# Mutations in a minibinder against a metal-dependent hydrolase

The target was a metal-dependent hydrolase from Candidatus Marinarcus aquaticus, possibly a single domain of the full protein. The binding site was a largely helical surface formed by residues from near both ends of the chain.

Target sequence: MYNLKYIQHYPKELQQQVTHLIQQNRLKDYLLQKYPQMHDVNNDKRLYEFVMEYKNEHFKKYQLSKVAYDSKLQCNNSLGNNIFVTRIQGNKLKTKNNINIATVFKKAPFSFLEMIVVHELAHLKIKEHNKAFYNLCQHVQENYAQIEFDFRLFLTHIEHDKNPFT

Starting 77-residue minibinder: QEEEEEEDDDFDELAEKLWAREQLKAILRFLYSIAAQEGDGASQRERQTFKDQLSLLDAEAAELEEELEELEEEEEQ

Folding the sequences together gives this model.
């Protein structure tokens, strides 16, 4: 009935409770109430500037070559695993990195954009989606774990209904 | 070298436990917020159950964070 791939790593009893709430169409109001602030980062230039603020504050020693929205990217249950690719161009130097953001984040709450930006920047330091990676994300963005879960609810919702933030 | 490696293993284990608890807290907070919007009775008992679980996870996380800080201080010295 509903695709629960984004929350399938949670205990099954809790997944069932979420499924019940999805059937009652309870996710839309929850998301709208909790995330009322939309961002205005609507093009690649603004995205670069936004990402560079976080990079310069938290990841000073790394350099980014390109930051862009990419319509070819899709989110899946591997949101913490290899959904978005940072490329090393030319050689093994980590100072030549690109960040591409899925276009689903283009019209989204500020917190969701911040979450994916922190996620992608953390890959400059930690390549694997291990526990250390997520601890780094939580250090940079307060409430990262909650926002990431709410984003998974958002992805689950838009599999079967309209995007509430558009 | 072996001492440093053991401290890294302890650090990773504590970090893993913290992240697992943060994940559980996230879904429980969501369920709590929905239950808080419902009426009385069953939803009140359900809310209390989620709140108790969240309090336990918070206490466990605080203990793990303290242990992590102690390991970081020892490593710096």
């Amino acid at each position: 009935m509903y695709n629960l791939k984004y929350i399938q790593h949670y205990p099954k009893e809790l997944q069932q409770q979420v499924t019940h709430l999805i059937q009652q169409n309870r996710l839309k109001d929850y998301l709208l109430q909790k995330y009322p602030q939309m961002h205005d980062v609507n093009n690649d230039k603004r995205l670069y500037e936004f990402v560079m603020e976080y990079k310069n504050e938290h990841f000073k020693k790394y350099q980014l070559s390109k930051v862009a929205y990419d319509s070819k990217l899709q989110c899946n249950n591997s949101l913490g695993n290899n959904i978005f690719v940072t490329r090393i161009q030319g050689n093994k130097l980590k100072t030549k990195n690109n960040i591409n953001i899925a276009t689903v984040f283009k019209k989204a709450p500020f917190s969701f954009l911040e979450m994916i930006v922190v996620h992608e920047l953390a890959h400059l330091k930690i390549k694997e989606h291990n526990k250390a990676f997520y601890n780094l994300c939580q250090h940079v963005q307060e409430n990262y774990a909650q926002i990431e879960f709410d984003f998974r609810l958002f992805l689950t919702h838009i599999e079967h209904d309209k995007n509430p933030f558009t | 070298q072996e001492e440093e490696e053991e401290e890294d293993d302890d650090f990773d284990e504590l970090a893993e436990k913290l992240w697992a608890r943060e994940q559980l807290k996230a879904i429980l907070r969501f369920l709590y917020s929905i239950a808080a919007q419902e009426g009385d009775g069953a939803s009140q008992r359900e809310r209390q159950t989620f709140k108790d679980q969240l309090s336990l996870l918070d206490a466990e996380a605080a203990e793990l964070e303290e242990e992590l800080e102690e390991l970081e201080e020892e490593e710096e010295q």

The binder lay against this site mainly through its first helix. All structures and effects reported here were computed rather than measured, and real binding may differ. Each step mutated the reference, meaning the best design up to that point, and was compared with it.

## Step 1: A26->R

Binder A26, in the first helix, packed against target Q146 and F149 and made a backbone hydrogen bond to Q146. With arginine there, the modelled interface deteriorated sharply. The binder could no longer be placed with confidence, perhaps because a long, charged side chain did not fit where the helix ran close to the target.

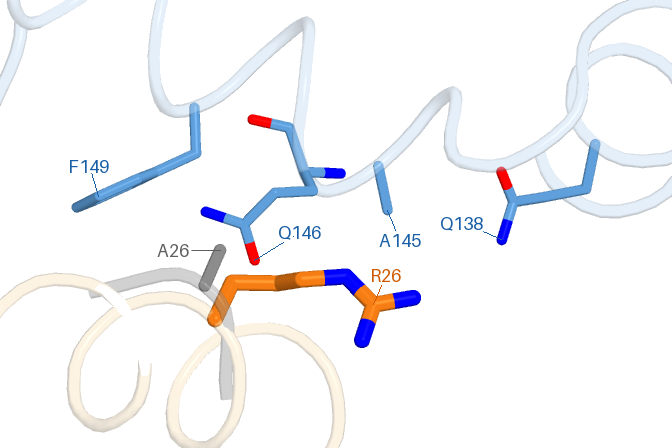
Binder A26->R beside target Q146 and F149, with the old side chain gray, the new one orange and target residues blue. The close-ups each come from a single predicted structure, whose polar contacts are dashed; the discussion ignores those that don't recur across predictions.

## Step 2: A15->E

Earlier in the same helix, binder A15 only grazed target K131 and N135. The mutation left the modelled interface about the same, and was not kept. Glutamate packed against target K131 and A132, with a backbone hydrogen bond to N135, but formed no salt bridge to the lysine. Extra reach alone apparently offered little.

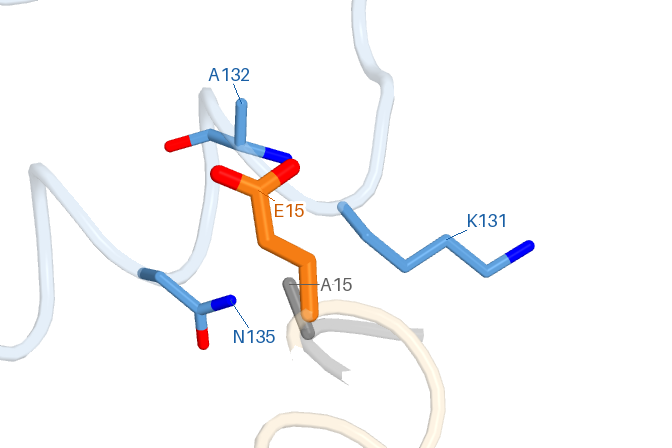
Binder A15->E with target K131, A132 and N135.

## Step 3: I34->L and E46->R

Binder I34, late in the first helix, rested on target L21, while binder E46, in the second, brushed target Q17. The pair made no appreciable difference to the modelled interface and was dropped. Leucine kept target L21 and added R26 and Y30, including a backbone hydrogen bond to R26. The arginine found no lasting partner, and binder Q37 lost its hydrogen bond to target Q33. Gains and losses may have cancelled.

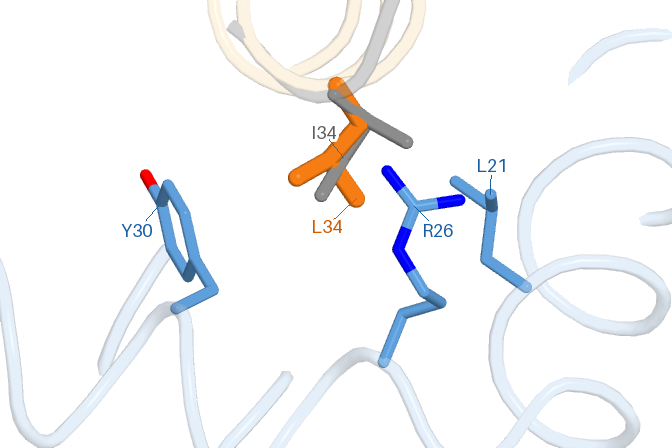
Binder I34->L with target L21, R26 and Y30.

## Step 4: I27->Y

Binder I27 sat in a hydrophobic patch of target Y10, L14, V18 and F149. The modelled interface held level, so the reference stood. Tyrosine retained only target L14, and binder A26 lost its backbone hydrogen bond. New contacts elsewhere may have compensated: binder E22 hydrogen-bonded to target Q138, and binder F30 and S33 reached target L14 and Y30, respectively.

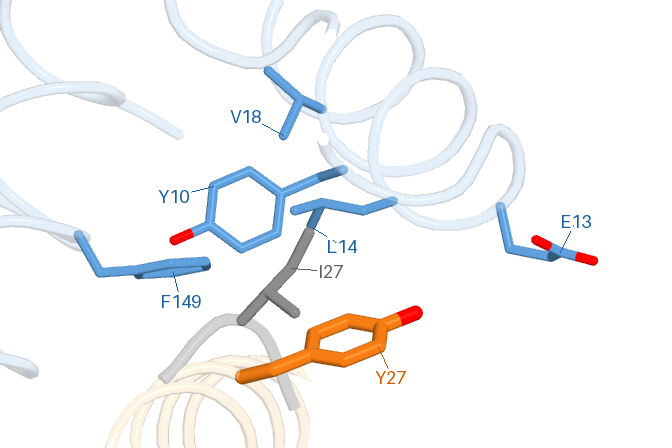
Binder I27->Y among target Y10, L14, V18 and F149.

## Step 5: A15->E and I27->L

These mutations involved binder A15, at the fringe of target K131 and N135, and binder I27, in the hydrophobic patch. Together they made the modelled interface deteriorate. Glutamate packed on target K131, whereas leucine held L14 and F149 but lost Y10 and V18. Since A15->E had been neutral alone, leucine was the likelier cause.

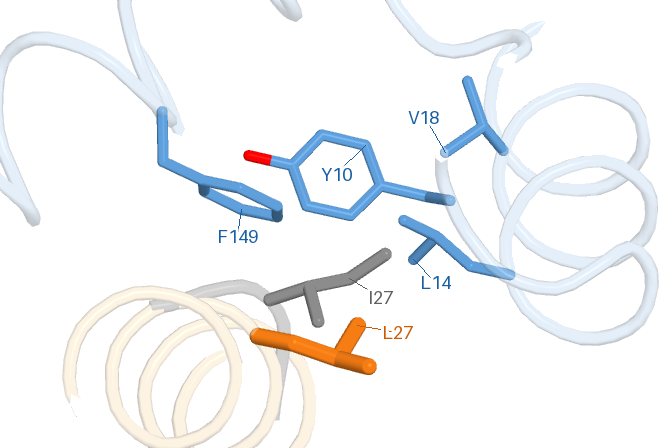
Binder I27->L, from the double mutant, with target Y10, L14, V18 and F149.

## Step 6: I27->L

Here only binder I27 changed, amid target Y10, L14, V18 and F149. The modelled interface deteriorated. Leucine missed target V18, and binder L24 came away from target P11. Leucine matches isoleucine in size but branches farther from the backbone, so it probably fitted the patch less well, without the compensating contacts seen with tyrosine.

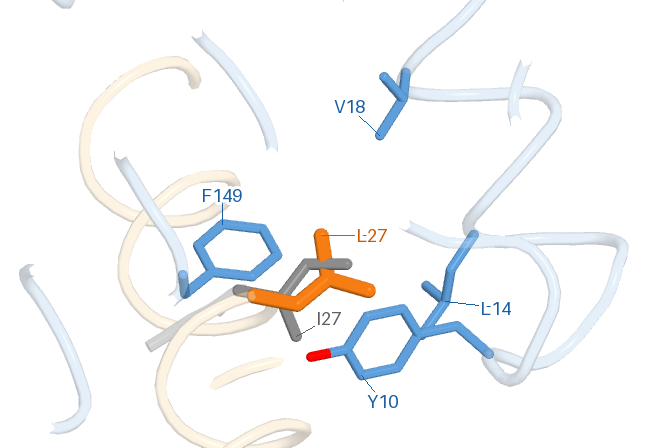
Binder I27->L alone, with target Y10, L14, V18 and F149.

## Step 7: E22->F and L28->D

Both residues were marginal contacts in the first helix, binder E22 with target Q138 and A145, and binder L28 with target L14. The modelled interface improved, and the double mutant became the reference. Phenylalanine packed against target Q138 and A145, while aspartate made no stable contact. Binder F30, S33 and I34 also gained contacts, although W19, L24 and Q37 lost some. A ring covering the target surface was a plausible explanation, but this step could not separate the two mutations.

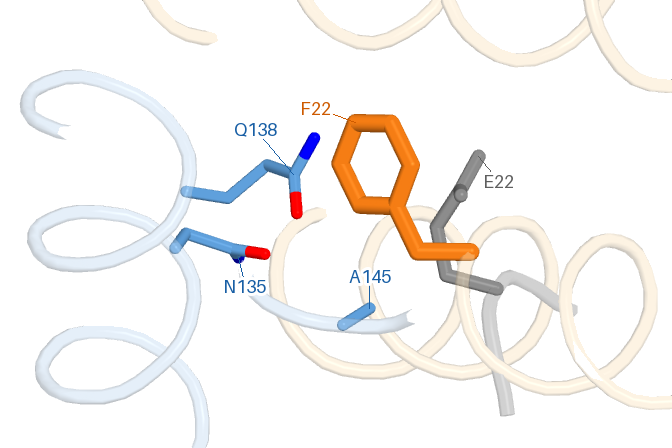
Binder E22->F with target N135, Q138 and A145.

## Step 8: R29->N

In the new reference, binder R29, on the first helix, lay against target Q146. Asparagine caused the modelled interface to deteriorate. It did hydrogen-bond to target Q146, which suggested that packing by the long arginine side chain, or its charge, was worth more than that bond.

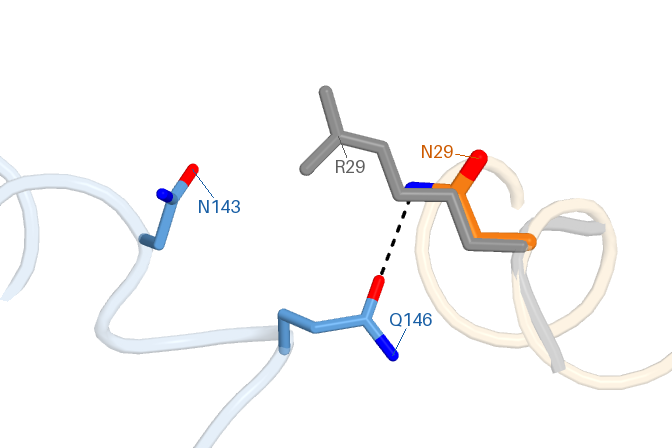
Binder R29->N near target N143 and Q146.

## Step 9: A15->N

Binder A15 now packed on target K131 and made a backbone hydrogen bond to N135. This mutation improved the modelled interface and joined E22->F and L28->D in the reference. Asparagine preserved both interactions, reached target A132 and added a side-chain hydrogen bond to N135. Glutamate had also reached A132, without benefit in the starting design, so the pairing of amides probably made the difference.

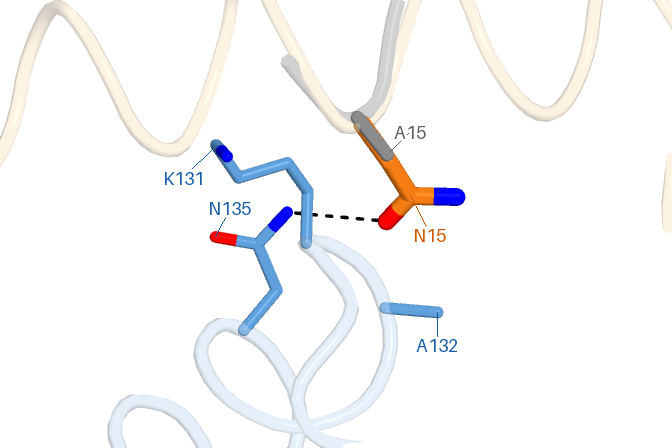
Binder A15->N with target K131, A132 and N135.

## Step 10: E16->N and W19->Y

Binder E16 packed on target K131, and binder W19, a helical turn away, spanned target K131, Y134, Y144 and A145. The modelled interface deteriorated. Asparagine hardly reached the lysine. Tyrosine gained a backbone hydrogen bond to target N135 but lost Y144 and A145, and binder A26 and I27 both left target F149. Despite some new contacts elsewhere, the smaller side chains seemed to seat the helix less well, though either mutation could have been responsible.

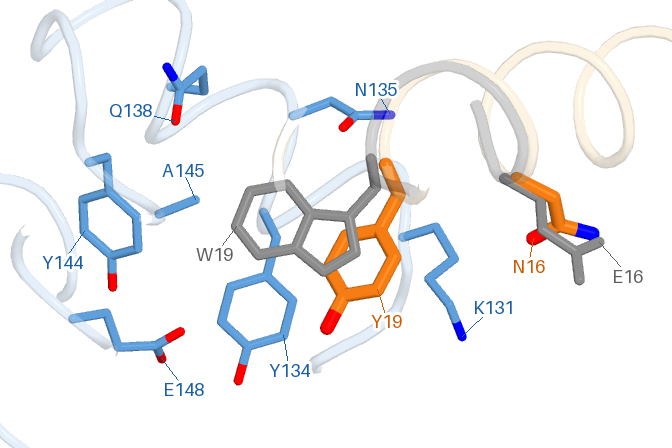
Binder W19->Y and E16->N with target K131, Y134, N135, Y144 and A145.

## Step 11: W19->Y and K51->Q

Binder W19 bridged from target K131 and Y134 to Y144 and A145, whereas binder K51, in the second helix, had no regular target contact. A large deterioration of the modelled interface followed. Tyrosine again held only target K131 and Y134, and glutamine stayed out of the interface. This pointed to the loss of the broad indole ring, although an indirect effect of K51->Q remained possible.

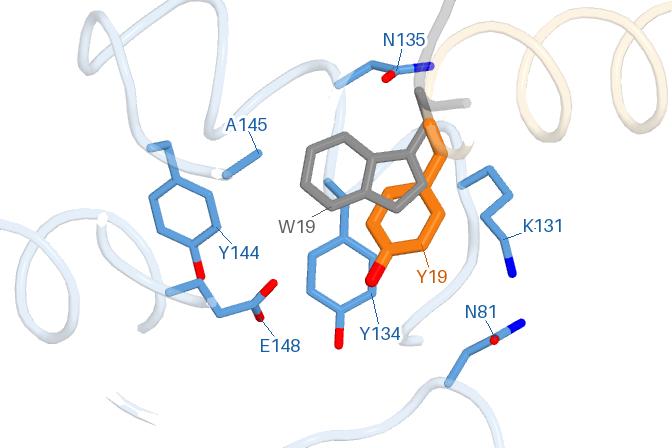
Binder W19->Y, from the variant carrying K51->Q, with target K131, Y134, Y144 and A145.

## Step 12: W19->Y and S33->Q

This step replaced binder W19, with its contacts around target Y134, and binder S33, which rested on target Y30 farther along the first helix. The modelled interface deteriorated severely. No reliable binding arrangement emerged, so contacts could not explain the result. Glutamine may have crowded target Y30, compounding the loss of tryptophan.

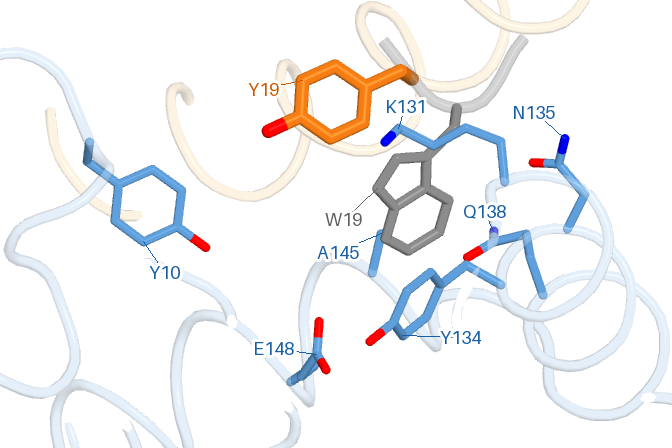
Binder W19->Y, with the variant laid onto the earlier design's pose, near target K131, Y134 and A145.

## Step 13: W19->Y and Q23->E

Binder W19, packed against target Y134 and its neighbours, changed along with binder Q23, which lay a turn away and lightly touched target Y10 and A145. The result was a steep deterioration of the modelled interface. The binder's placement was too uncertain to assign contacts or to divide the effect between the smaller ring and the added charge.

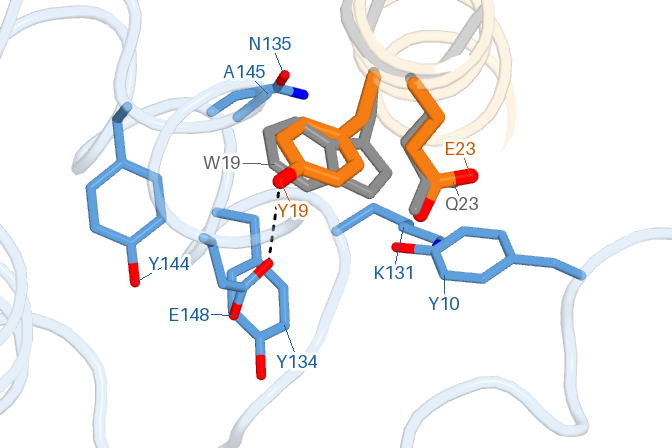
Binder W19->Y and Q23->E near target Y10, K131, Y134 and A145.

## Step 14: F22->A

Binder F22 lay against target Q138 in the reference. Cutting it back to alanine made the modelled interface deteriorate greatly. The methyl group lost target Q138 and merely skimmed A145. This single mutation supported the inference that the ring had contributed to the gain in step 7, probably by covering surface that neither alanine nor glutamate covered well.

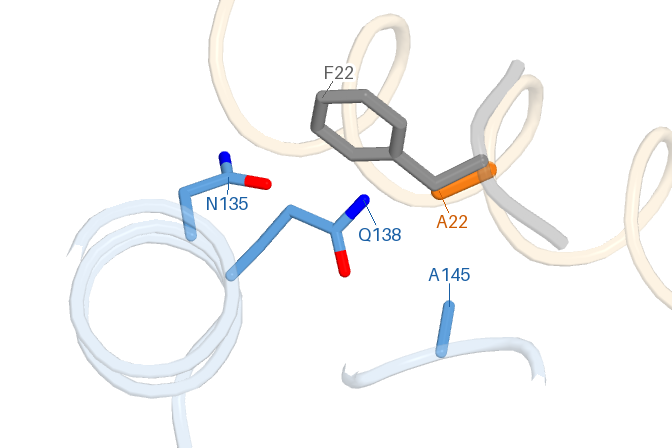
Binder F22->A with target N135, Q138 and A145.

## Step 15: R29->N

Binder R29, still packed on target Q146, was mutated in a reference that now carried N15. The modelled interface deteriorated, this time by a wide margin. Asparagine again hydrogen-bonded to target Q146, binder L18 lost target N135, and a few contacts appeared elsewhere. The short amide seemed a poor substitute for arginine, but the contacts did not explain the size of the drop.

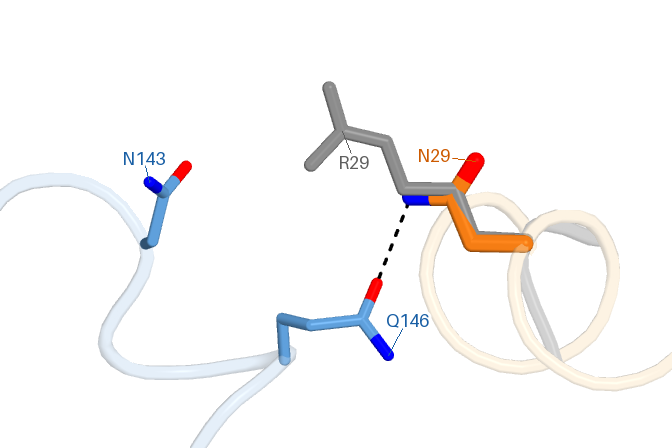
Binder R29->N, in the N15 background, near target N143 and Q146.

## Step 16: W19->Y and R29->N

Binder W19 covered target K131, Y134, Y144 and A145, and binder R29 leaned on target Q146. With both replaced, the modelled interface deteriorated heavily. Tyrosine lost target Y144 and A145, and asparagine traded packing for a hydrogen bond. A new salt bridge from binder E16 to target K131 and a hydrogen bond from binder Q23 to target Y10 did not make up for this. R29->N had caused a large drop alone, so the share due to tyrosine was unclear.

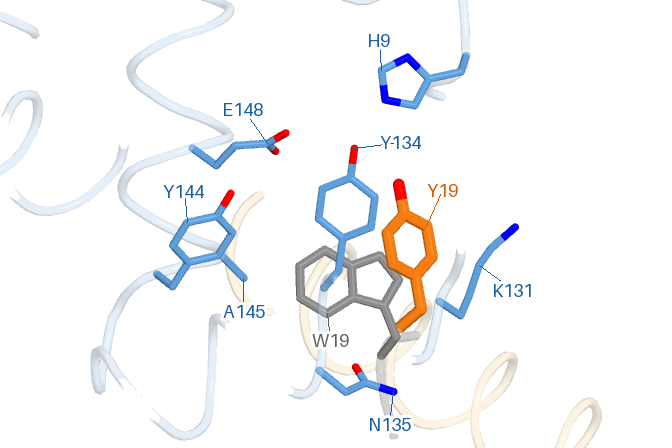
Binder W19->Y, from the variant carrying R29->N, with target K131, Y134, Y144 and A145.

## Step 17: Q23->E

Binder Q23 had only glancing contact with target Y10 and A145. The modelled interface deteriorated dramatically. Glutamate just brushed target H9 and Y10, a shift too small to explain the outcome. A negative charge may have been costly in a partly shielded position, and this mutation alone could have accounted for much of the loss in step 13.

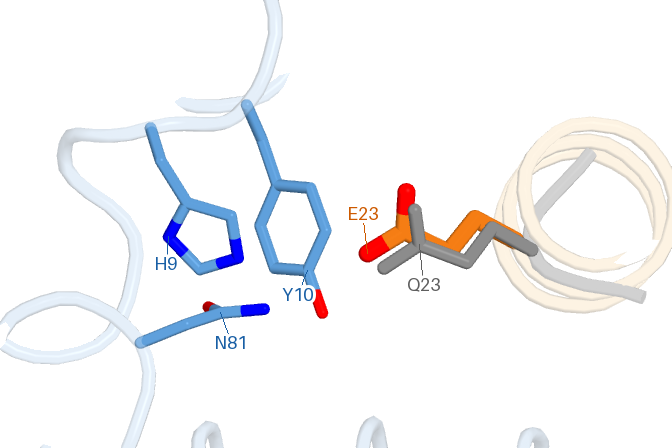
Binder Q23->E near target H9, Y10 and N81.

## The resulting design and the target's preferences

The best design was the reference from step 9, carrying A15->N, E22->F and L28->D. Its interface was predicted with confidence and was much improved over the start.

Final sequence: QEEEEEEDDDFDELNEKLWARFQLKAIDRFLYSIAAQEGDGASQRERQTFKDQLSLLDAEAAELEEELEELEEEEEQ

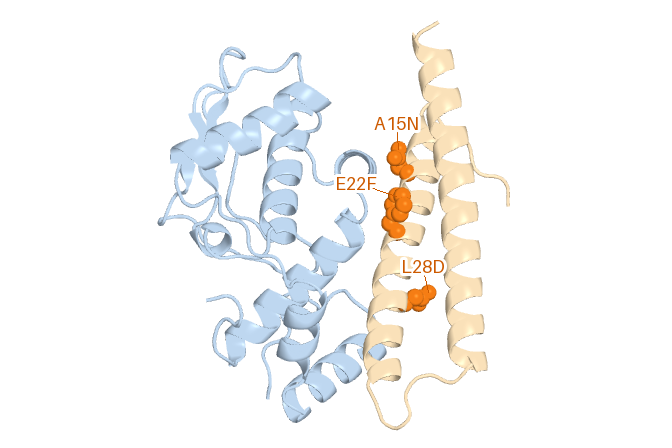
The final complex, with the target pale blue, the binder pale orange and the side chains that differ from the start as orange spheres.

The predictions favored a binder whose first helix presented hydrophobic side chains along its middle and polar ones toward the ends of the contact. At one end, binder position 15 was best served by asparagine, which hydrogen-bonded to target N135. Binder position 22 favored an aromatic ring against target Q138. Tryptophan appeared preferable at binder position 19, where it spanned target K131, Y134, Y144 and A145, although tyrosine was only tried alongside other mutations.

In the middle, the predictions favored small alanine at binder position 26, against target Q146 and F149, and long arginine at 29, over Q146. Binder position 27, facing target Y10, L14 and F149, preferred isoleucine to leucine, while tyrosine was tolerated. Binder F30 packed widely on target L14, V18, L21, Y30, F149 and L153. At the far end, binder I34 covered target L21, and binder Q37 and E38 made a hydrogen bond and a salt bridge, respectively, to target R26. Binder F30, Q37 and E38 were never mutated, so their importance rested on contacts alone.

On the binder, the predictions argued against arginine at 26, glutamate at 23, leucine at 27 and shorter replacements for F22, R29 and probably W19. An added hydrogen bond was favored when it preserved the existing packing, but not when it took the place of that packing.